# Minibinder design against an Actinomycetes protein-tyrosine-phosphatase

The target was a protein-tyrosine-phosphatase from Actinomycetes bacterium.

Target sequence: MKVAVICTGNICRSPMGEILLREAIADIPDMAQRVEVTSAGTANWHIDKPMDPRAAAALQRAGLPTDATLGAFASAELLREFGLVLVMTREHRTDVLARHPEADVLLVRELLGHGSMDVADPYFGRDEDFDTCLAMLREVTPLVVREIRRRLADPAV

Starting binder sequence: MSREQENFQRLIDEISEFIEEGKISSEKELDEVLDKMQKQYEAYNGASEETDKRFEKIKEFFKEKIKNGEKKVPKEEREELLKKLF

The two are predicted to dock like this:
Amino acid sequence: MKVAVICTGNICRSPMGEILLREAIADIPDMAQRVEVTSAGTANWHIDKPMDPRAAAALQRAGLPTDATLGAFASAELLREFGLVLVMTREHRTDVLARHPEADVLLVRELLGHGSMDVADPYFGRDEDFDTCLAMLREVTPLVVREIRRRLADPAV
Amino acid sequence: MSREQENFQRLIDEISEFIEEGKISSEKELDEVLDKMQKQYEAYNGASEETDKRFEKIKEFFKEKIKNGEKKVPKEEREELLKKLF
Repeated sequence: MKVAVICTGNICRSPMGEILLREAIADIPDMAQRVEVTSAGTANWHIDKPMDPRAAAALQRAGLPTDATLGAFASAELLREFGLVLVMTREHRTDVLARHPEADVLLVRELLGHGSMDVADPYFGRDEDFDTCLAMLREVTPLVVREIRRRLADPAV
Repeated sequence: MSREQENFQRLIDEISEFIEEGKISSEKELDEVLDKMQKQYEAYNGASEETDKRFEKIKEFFKEKIKNGEKKVPKEEREELLKKLF
């Protein structure tokens, strides 16, 4: 199953989400063999670019790797390759579904059932705002893993 | 340099790169990208007249570059633009 984490620029939020999810899955051997994690952006701004250095620094402070995939554009063609799409905001969900109406899309913080449903873009914030973003994504990562495991056990397609 | 100055320097450098790479080739495309970036900035830092003026100065600067067919903006000119914002 190919799982994509999506934000707008694919240099801040989605690379951090990609690393968190990949690391969580790596500790689960049956999932690590069956799930491929990547990320992409709804804009074509940063194709083939690495994550923002501030996002990498936040991952390092948390003891996490910084080797997320290089930037990619979430075209309709690319979106059709994904078995599950994880988005940061309701606007991202709208954009993904407009490009691929049959996409399986999860708004990641919606899984909590409380608090903010959107993960704000830390690009224009401070270093601590990148830590806050990482914490918001870390909070939902176990719930995302559970949703992936459920889909692997009962494939609807 | 302040965090706000660093943010605007990064934005200016990215717009320059988009123009150089052909991702922005018209005033309309420039407006669309900068309007989206301003919404992202304001979602985090709030809206203000000062922010509006800064984004308008960036638009004016790059519209002139696009009008003149200037695809590459020297680092010195990008730094001078930053100074005018603050």

All structures and binding outcomes here are predictions from computed models of the interface, not measurements.

## Leu11→Val + Glu21→Lys + Tyr41→Arg

Predicted affinity after Leu11→Val + Glu21→Lys + Tyr41→Arg was lower than for the starting design. The binder's Leu11 (helix 1) and Tyr41 (helix 2) had rested against target Phe124, while Glu21 formed a salt bridge with target Lys49. The candidate could not be placed reliably, so its contacts were unknown. Reversing the charge near Lys49 and changing Phe124's hydrophobic surroundings were both plausible costs.

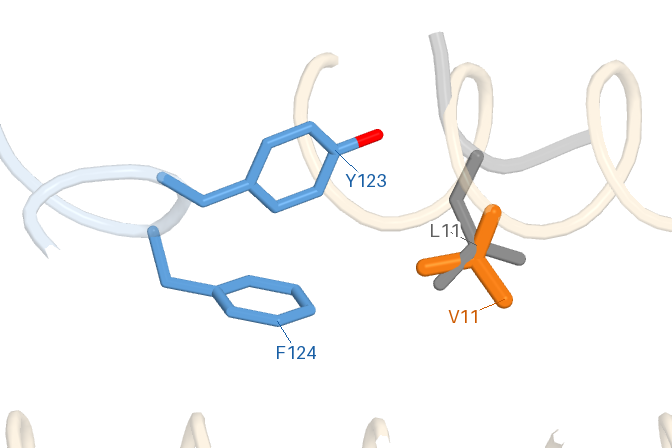
Leu11→Val beside target Tyr123 and Phe124, with the old side chain in gray, the new one in orange and target residues in blue. Here and below, any dashes link polar atoms that lie close in one sampled model; only those that persist from model to model count as bonds in the text.

## Leu11→Tyr + Gln40→Arg

For Leu11→Tyr + Gln40→Arg, the model expected binding to fall sharply. Both original side chains, one from each helix, had touched target Phe124. No dependable binding geometry emerged, but the larger replacements may have crowded that ring.

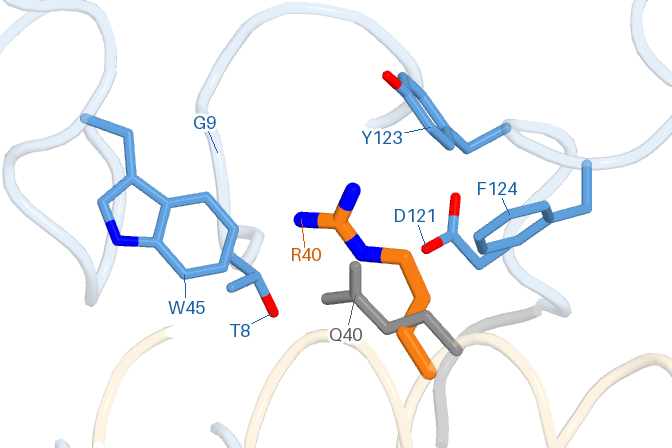
Gln40→Arg with target Trp45, Asp121, Tyr123 and Phe124.

## Arg10→Glu + Glu17→Ser

Per the model, Arg10→Glu + Glu17→Ser probably impaired recognition of the target. On helix 1, Arg10 had lain against the like-charged target Arg54, and Glu17 had paired with target Lys49. The modelled complex was too uncertain to interpret. Glutamate might have been expected to suit Arg54, but any benefit was apparently outweighed, perhaps because serine could not form the Lys49 salt bridge.

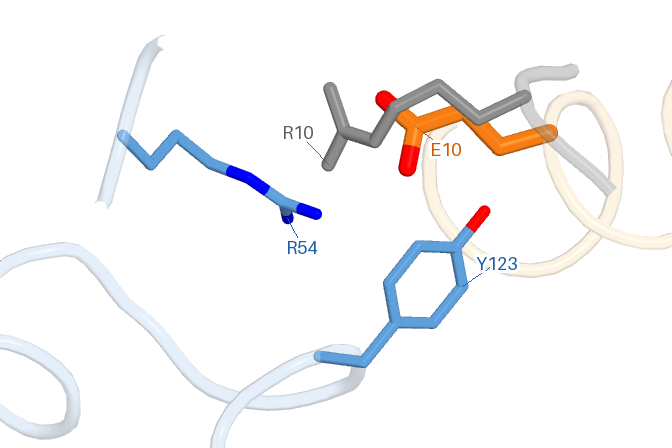
Arg10→Glu with target Arg54 and Tyr123.

## Asn7→Lys + Glu14→Arg

From what the model said, Asn7→Lys + Glu14→Arg likely diminished binding greatly. Asn7 had hydrogen-bonded to the backbone of target Phe124, and Glu14 to target His46 and Tyr123. The new arrangement was unresolved, though long, positive side chains may have fitted these helix 1 sites poorly.

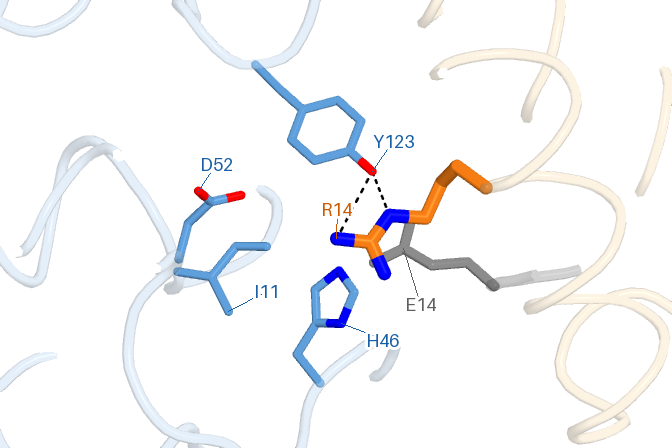
Glu14→Arg with target Ile11, His46, Asp52 and Tyr123.

## Arg10→Phe + Lys23→Ser

Predicted affinity after Arg10→Phe + Lys23→Ser was reduced. Phenylalanine removed the positive charge beside target Arg54, while serine shortened a binder loop residue that had hydrogen-bonded to the backbone of target Trp45. Without a trustworthy model of the complex, neither replacement could be singled out.

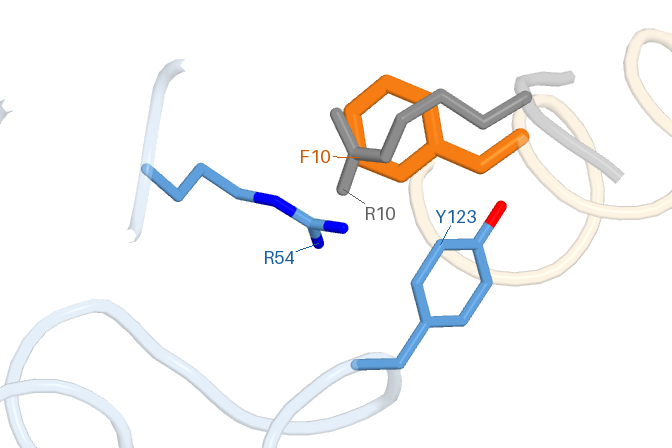
Arg10→Phe with target Arg54 and Tyr123.

## Arg10→Ser + Glu14→Tyr + Tyr41→Trp

For Arg10→Ser + Glu14→Tyr + Tyr41→Trp, the model expected a steep drop in binding. The original residues had met target Arg54, His46 and Tyr123, and Phe124, respectively. The candidate's placement was uncertain, but the bulkier rings at positions 14 and 41 may have been hard to accommodate.

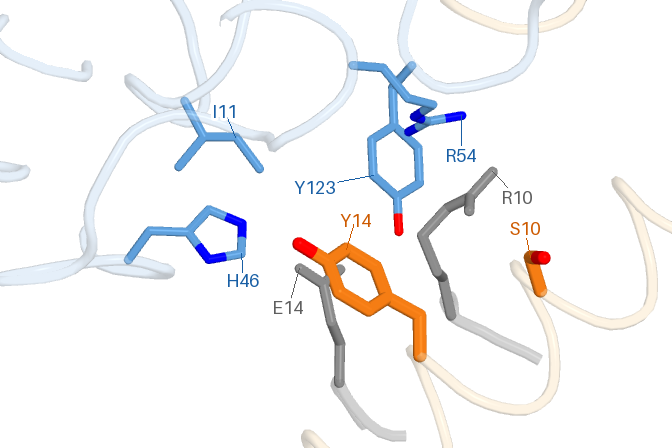
Glu14→Tyr + Arg10→Ser with target Ile11, His46, Arg54 and Tyr123.

## Arg10→Gln + Asn45→Arg

Per the model, Arg10→Gln + Asn45→Arg probably weakened recognition. Glutamine removed the charge facing target Arg54, and arginine displaced a helix 2 amide that had hydrogen-bonded to the backbone of target Phe124. Losing that bond was a possible cause, although the new contacts could not be established. The starting design remained the best design so far.

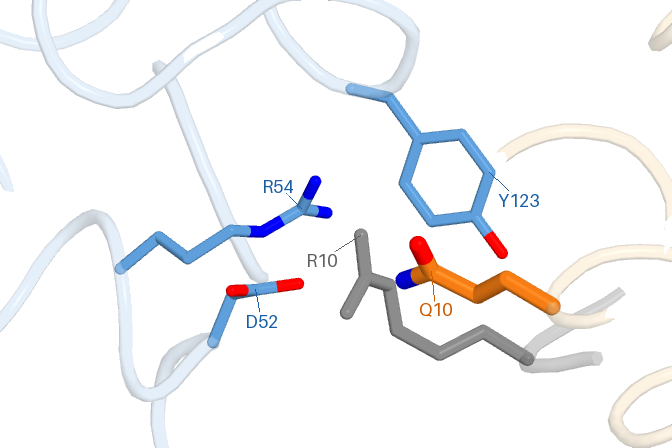
Arg10→Gln with target Asp52, Arg54 and Tyr123.

## Gln38→Tyr + Tyr44→Met

From what the model said, Gln38→Tyr + Tyr44→Met likely enhanced binding greatly. On helix 2, Tyr44 had spread over target Ala120, Asp121, Pro122, Phe124 and Gly125, and hydrogen-bonded to Asp129. Methionine touched only Gly125 and Asp129, and position 38 made no lasting target contact before or after.

The shrinking footprint did not explain the gain. Flexible methionine may have let the helix settle better, or Tyr38 may have acted indirectly. Both replacements were carried forward in the new best design so far.

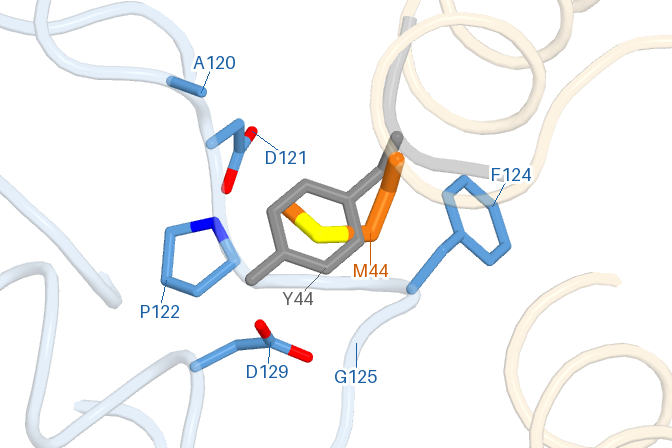
Tyr44→Met with target Ala120, Asp121, Pro122, Phe124, Gly125 and Asp129.

## Phe18→Leu + Met37→Gln + Met44→Gly

Predicted affinity after Phe18→Leu + Met37→Gln + Met44→Gly was below that of the best design so far. Leu18 and Gln37 still reached target Trp45, but gave up His46 and Phe124, respectively, and Gly44 lost its hold on the target. Hydrogen bonds from binder Glu14 to target Tyr123 and from Gln40 to target Asp121 also disappeared. Removing so much nonpolar surface probably loosened the interface.

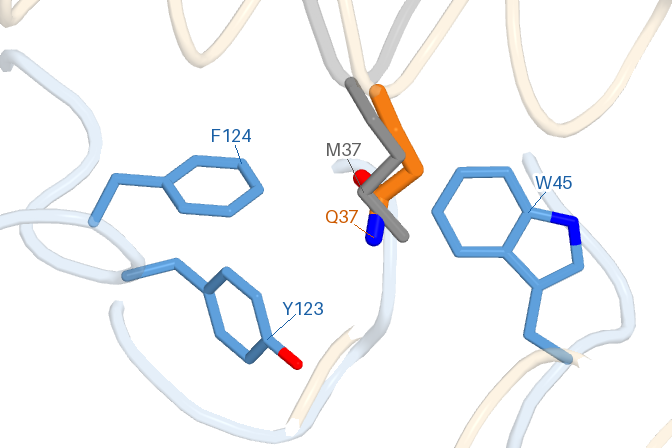
Met37→Gln with target Trp45, Tyr123 and Phe124.

## Arg3→Lys + Arg10→Tyr + Glu21→His

For Arg3→Lys + Arg10→Tyr + Glu21→His, the model expected binding to fall substantially. The arginines had leaned on target Arg126 and Arg54, whereas Lys3 only grazed Arg126 and Tyr10 only brushed Arg54 and Tyr123. His21 lost the salt bridge to target Lys49, and binder Glu14 lost its bond to Tyr123. Helix 1 seemed less well anchored throughout, although binder Met44 gained contact with target Pro122.

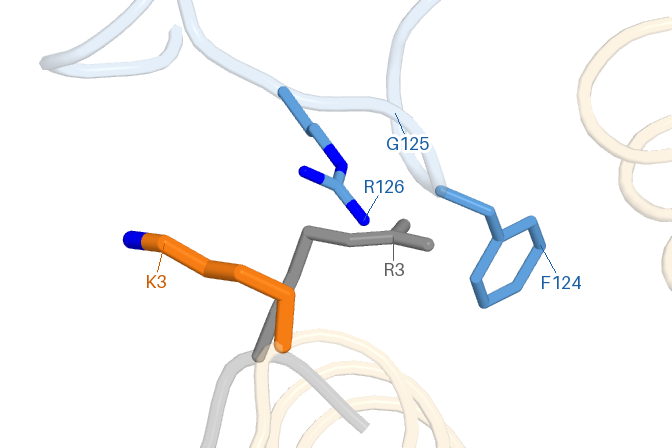
Arg3→Lys with target Phe124, Gly125 and Arg126.

## Phe18→Asn + Lys36→Asn

Per the model, Phe18→Asn + Lys36→Asn probably impaired recognition severely. Phe18 had covered target Trp45 and His46, but asparagine hardly reached Trp45. Position 36 on helix 2 still touched that tryptophan. Binder Asn7 gained a hydrogen bond to target Arg54, while Gln40 lost its bond to target Asp121. Small polar amides likely shielded the tryptophan's broad ring poorly.

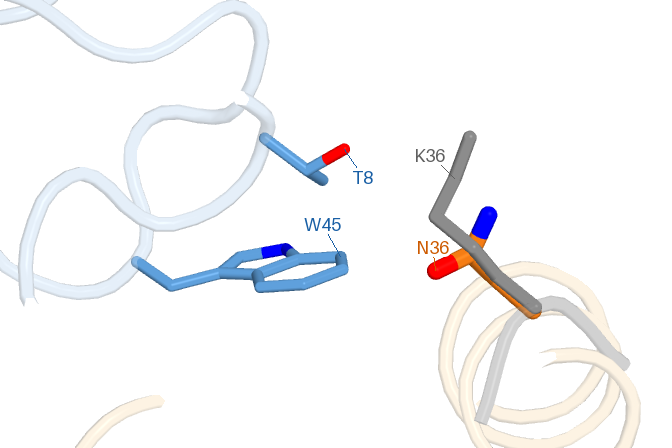
Lys36→Asn with target Thr8 and Trp45.

## Glu17→Asp + Gln40→Asn + Tyr41→Leu

From what the model said, Glu17→Asp + Gln40→Asn + Tyr41→Leu likely diminished binding. Aspartate kept the negative charge but lost the salt bridge to target Lys49, suggesting that reach mattered. Asn40 retained the hydrogen bond to target Asp121 but left Phe124, which Leu41 still touched. Binder Met44 picked up target Pro122, apparently too little to compensate.

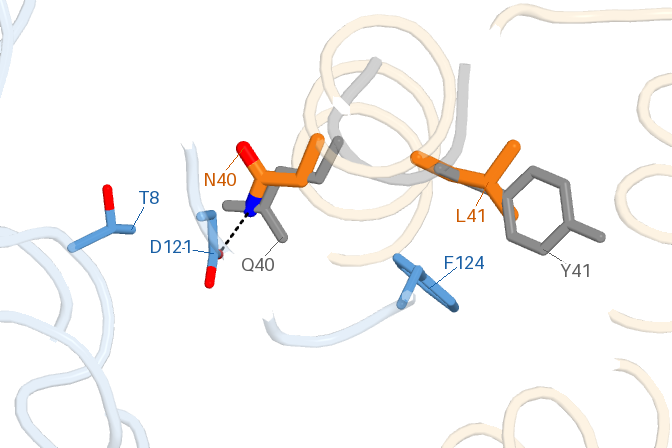
Gln40→Asn + Tyr41→Leu with target Thr8, Asp121 and Phe124.

## Leu11→Gln + Glu17→Gln

Predicted affinity after Leu11→Gln + Glu17→Gln was much reduced. Gln11 stayed against target Phe124 but offered it a polar group in place of hydrocarbon. Gln17 had glutamate's length without its charge, and the salt bridge to target Lys49 faded to a marginal contact. Either could have been costly. Binder Met37 also left target Trp45, while Met44 reached target Pro122.

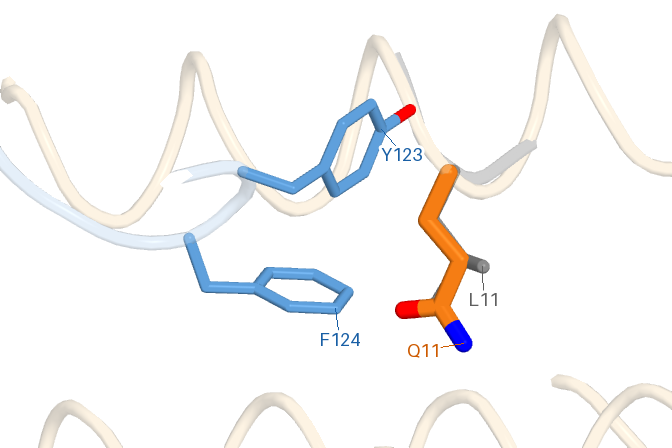
Leu11→Gln with target Tyr123 and Phe124.

## Arg10→Asp + Glu14→Arg

For Arg10→Asp + Glu14→Arg, the model expected a large fall in binding. Despite its complementary charge, Asp10 left target Arg54 and only skimmed Tyr123. Arg14 preserved the hydrogen bonds to target His46 and Tyr123 and lay against the latter. Elsewhere, binder Met44 gained target Pro122, but Glu21 lost its salt bridge to Lys49 and Met37 lost Trp45. Fitting arginine in may have shifted the binder.

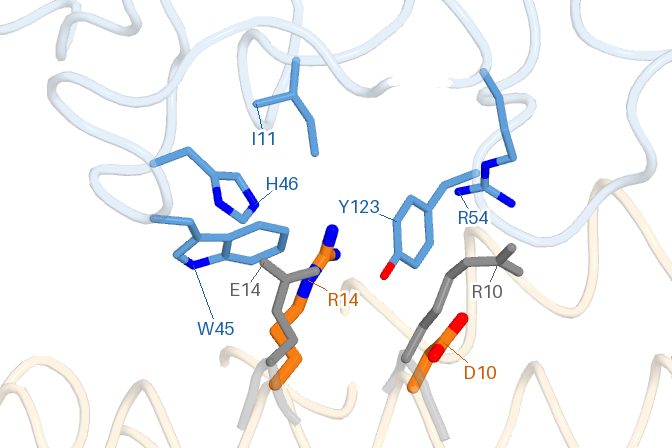
Glu14→Arg + Arg10→Asp with target Trp45, His46, Arg54 and Tyr123.

## Phe18→Met + Glu21→Asp + Lys23→Arg

Per the model, Phe18→Met + Glu21→Asp + Lys23→Arg probably impaired recognition. Met18 kept target Trp45 but lost His46, and the shorter Asp21 no longer paired with target Lys49. Arg23 retained the bond to the Trp45 backbone, but left target Asn44 and brought positive charge close to Lys49. That lysine had thus lost an attractive neighbor and gained a repulsive one, a plausible penalty.

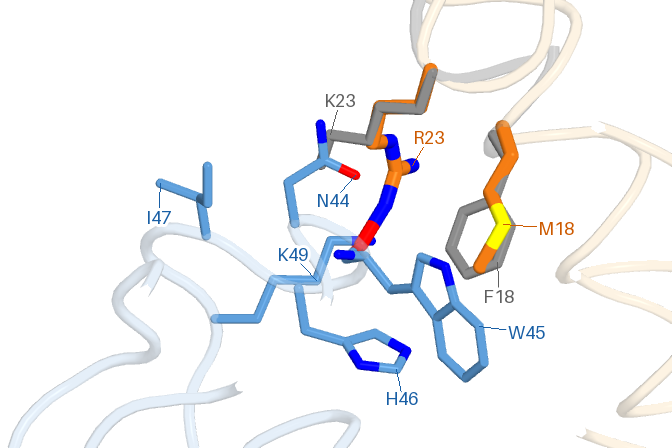
Lys23→Arg + Phe18→Met with target Asn44, Trp45, His46 and Lys49.

## Arg3→His + Glu14→Gln + Glu32→Phe

From what the model said, Arg3→His + Glu14→Gln + Glu32→Phe likely enhanced binding. His3 stayed against target Arg126 without arginine's like charge, touched Gly125 and hydrogen-bonded to the Phe124 backbone. Gln14 traded the hydrogen bonds to target His46 and Tyr123 for faint contacts, and position 32 on helix 2 had no persistent target contact in either form. Binder Met44 extended onto target Pro122 and Phe124.

Histidine offered the clearest explanation, but was never tested alone. This candidate became the best design so far, carrying all three replacements forward.

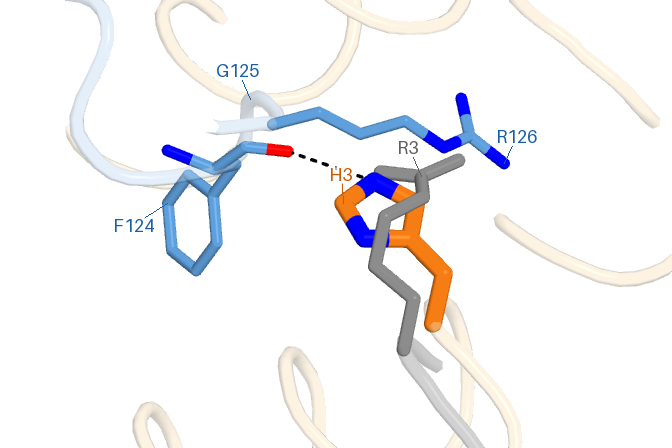
Arg3→His with target Phe124, Gly125 and Arg126.

## Val33→Thr + Gln40→Ala

Predicted affinity after Val33→Thr + Gln40→Ala was greatly improved. On helix 2, Thr33 touched target Trp45 as valine had. Ala40 gave up the hydrogen bond to target Asp121 but still contacted Asp121 and Phe124. Binder Gln14 now hydrogen-bonded to target Tyr123, Met37 reached the same ring, and Lys23 exchanged its bond to the Trp45 backbone for contact with target Asn44.

The small alanine may have let the helices seat more closely, although threonine's share could not be separated. Both replacements joined the best design so far.

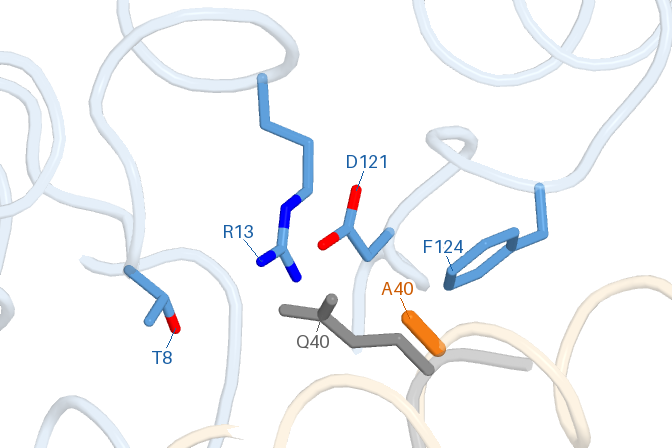
Gln40→Ala with target Thr8, Arg13, Asp121 and Phe124.

## Ala40→Val + Tyr41→Phe

For Ala40→Val + Tyr41→Phe, the model expected binding to fall. Val40 still met target Asp121 and Phe124, and Phe41 still met Phe124. However, binder Lys39 lost a salt bridge to target Glu91, and Met44 withdrew from target Pro122 and Phe124. Branched valine may have nudged helix 2 outward, or the missing tyrosine hydroxyl may have mattered. Neither replacement was kept.

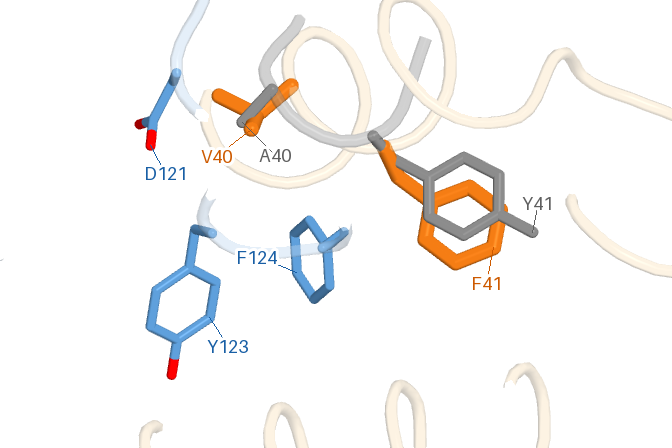
Ala40→Val + Tyr41→Phe with target Asp121, Tyr123 and Phe124.

## The final design

The best design overall combined Arg3→His + Glu14→Gln + Glu32→Phe + Val33→Thr + Gln38→Tyr + Gln40→Ala + Tyr44→Met. It was predicted to bind far better than the starting design, with a confidently modelled interface.

Final binder sequence: MSHEQENFQRLIDQISEFIEEGKISSEKELDFTLDKMYKAYEAMNGASEETDKRFEKIKEFFKEKIKNGEKKVPKEEREELLKKLF

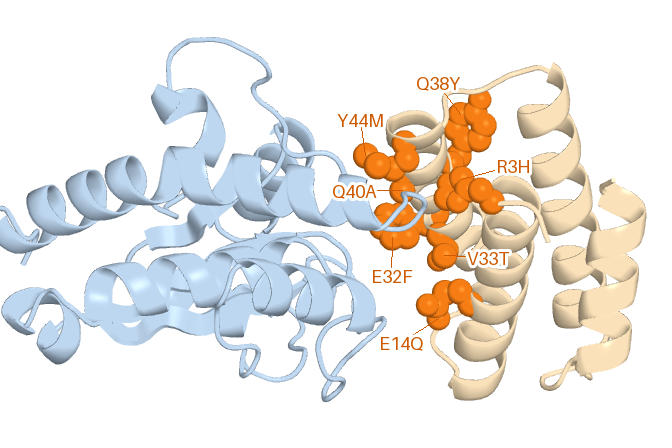
The whole final complex, with the target in pale blue, the binder in pale orange and side chains that differ from the start as orange spheres.

## What the predictions favored against this target

The predictions favored a binder built around two aromatic residues on target loops, Phe124 and Trp45. Since replacements always came in groups, the preferences at single positions remained inferences.

Target Phe124 was best served by largely nonpolar cover from binder Leu11, Met37, Ala40, Tyr41 and Met44, with His3, Asn7 and Asn45 hydrogen-bonding to its backbone. Alanine was favored at position 40, and flexible methionine over tyrosine or glycine at 44. Target Trp45 was covered by binder Phe18, Thr33, Lys36 and Met37. Only phenylalanine at 18 also reached target His46.

Among polar contacts, the predictions favored full-length glutamates at binder positions 17 and 21 for target Lys49, lysines at 36 and 39 for target Glu91, and a medium-sized polar residue at 14 for target Tyr123. Binder Arg10 was worth keeping despite the like charge of target Arg54, as every candidate that replaced it fared worse.

The changes to avoid, by these predictions, were arginine or tyrosine at position 14, replacing the side chains at 11, 18 or 41, enlarging Ala40, and shortening, neutralizing or reversing the acids that faced target Lys49.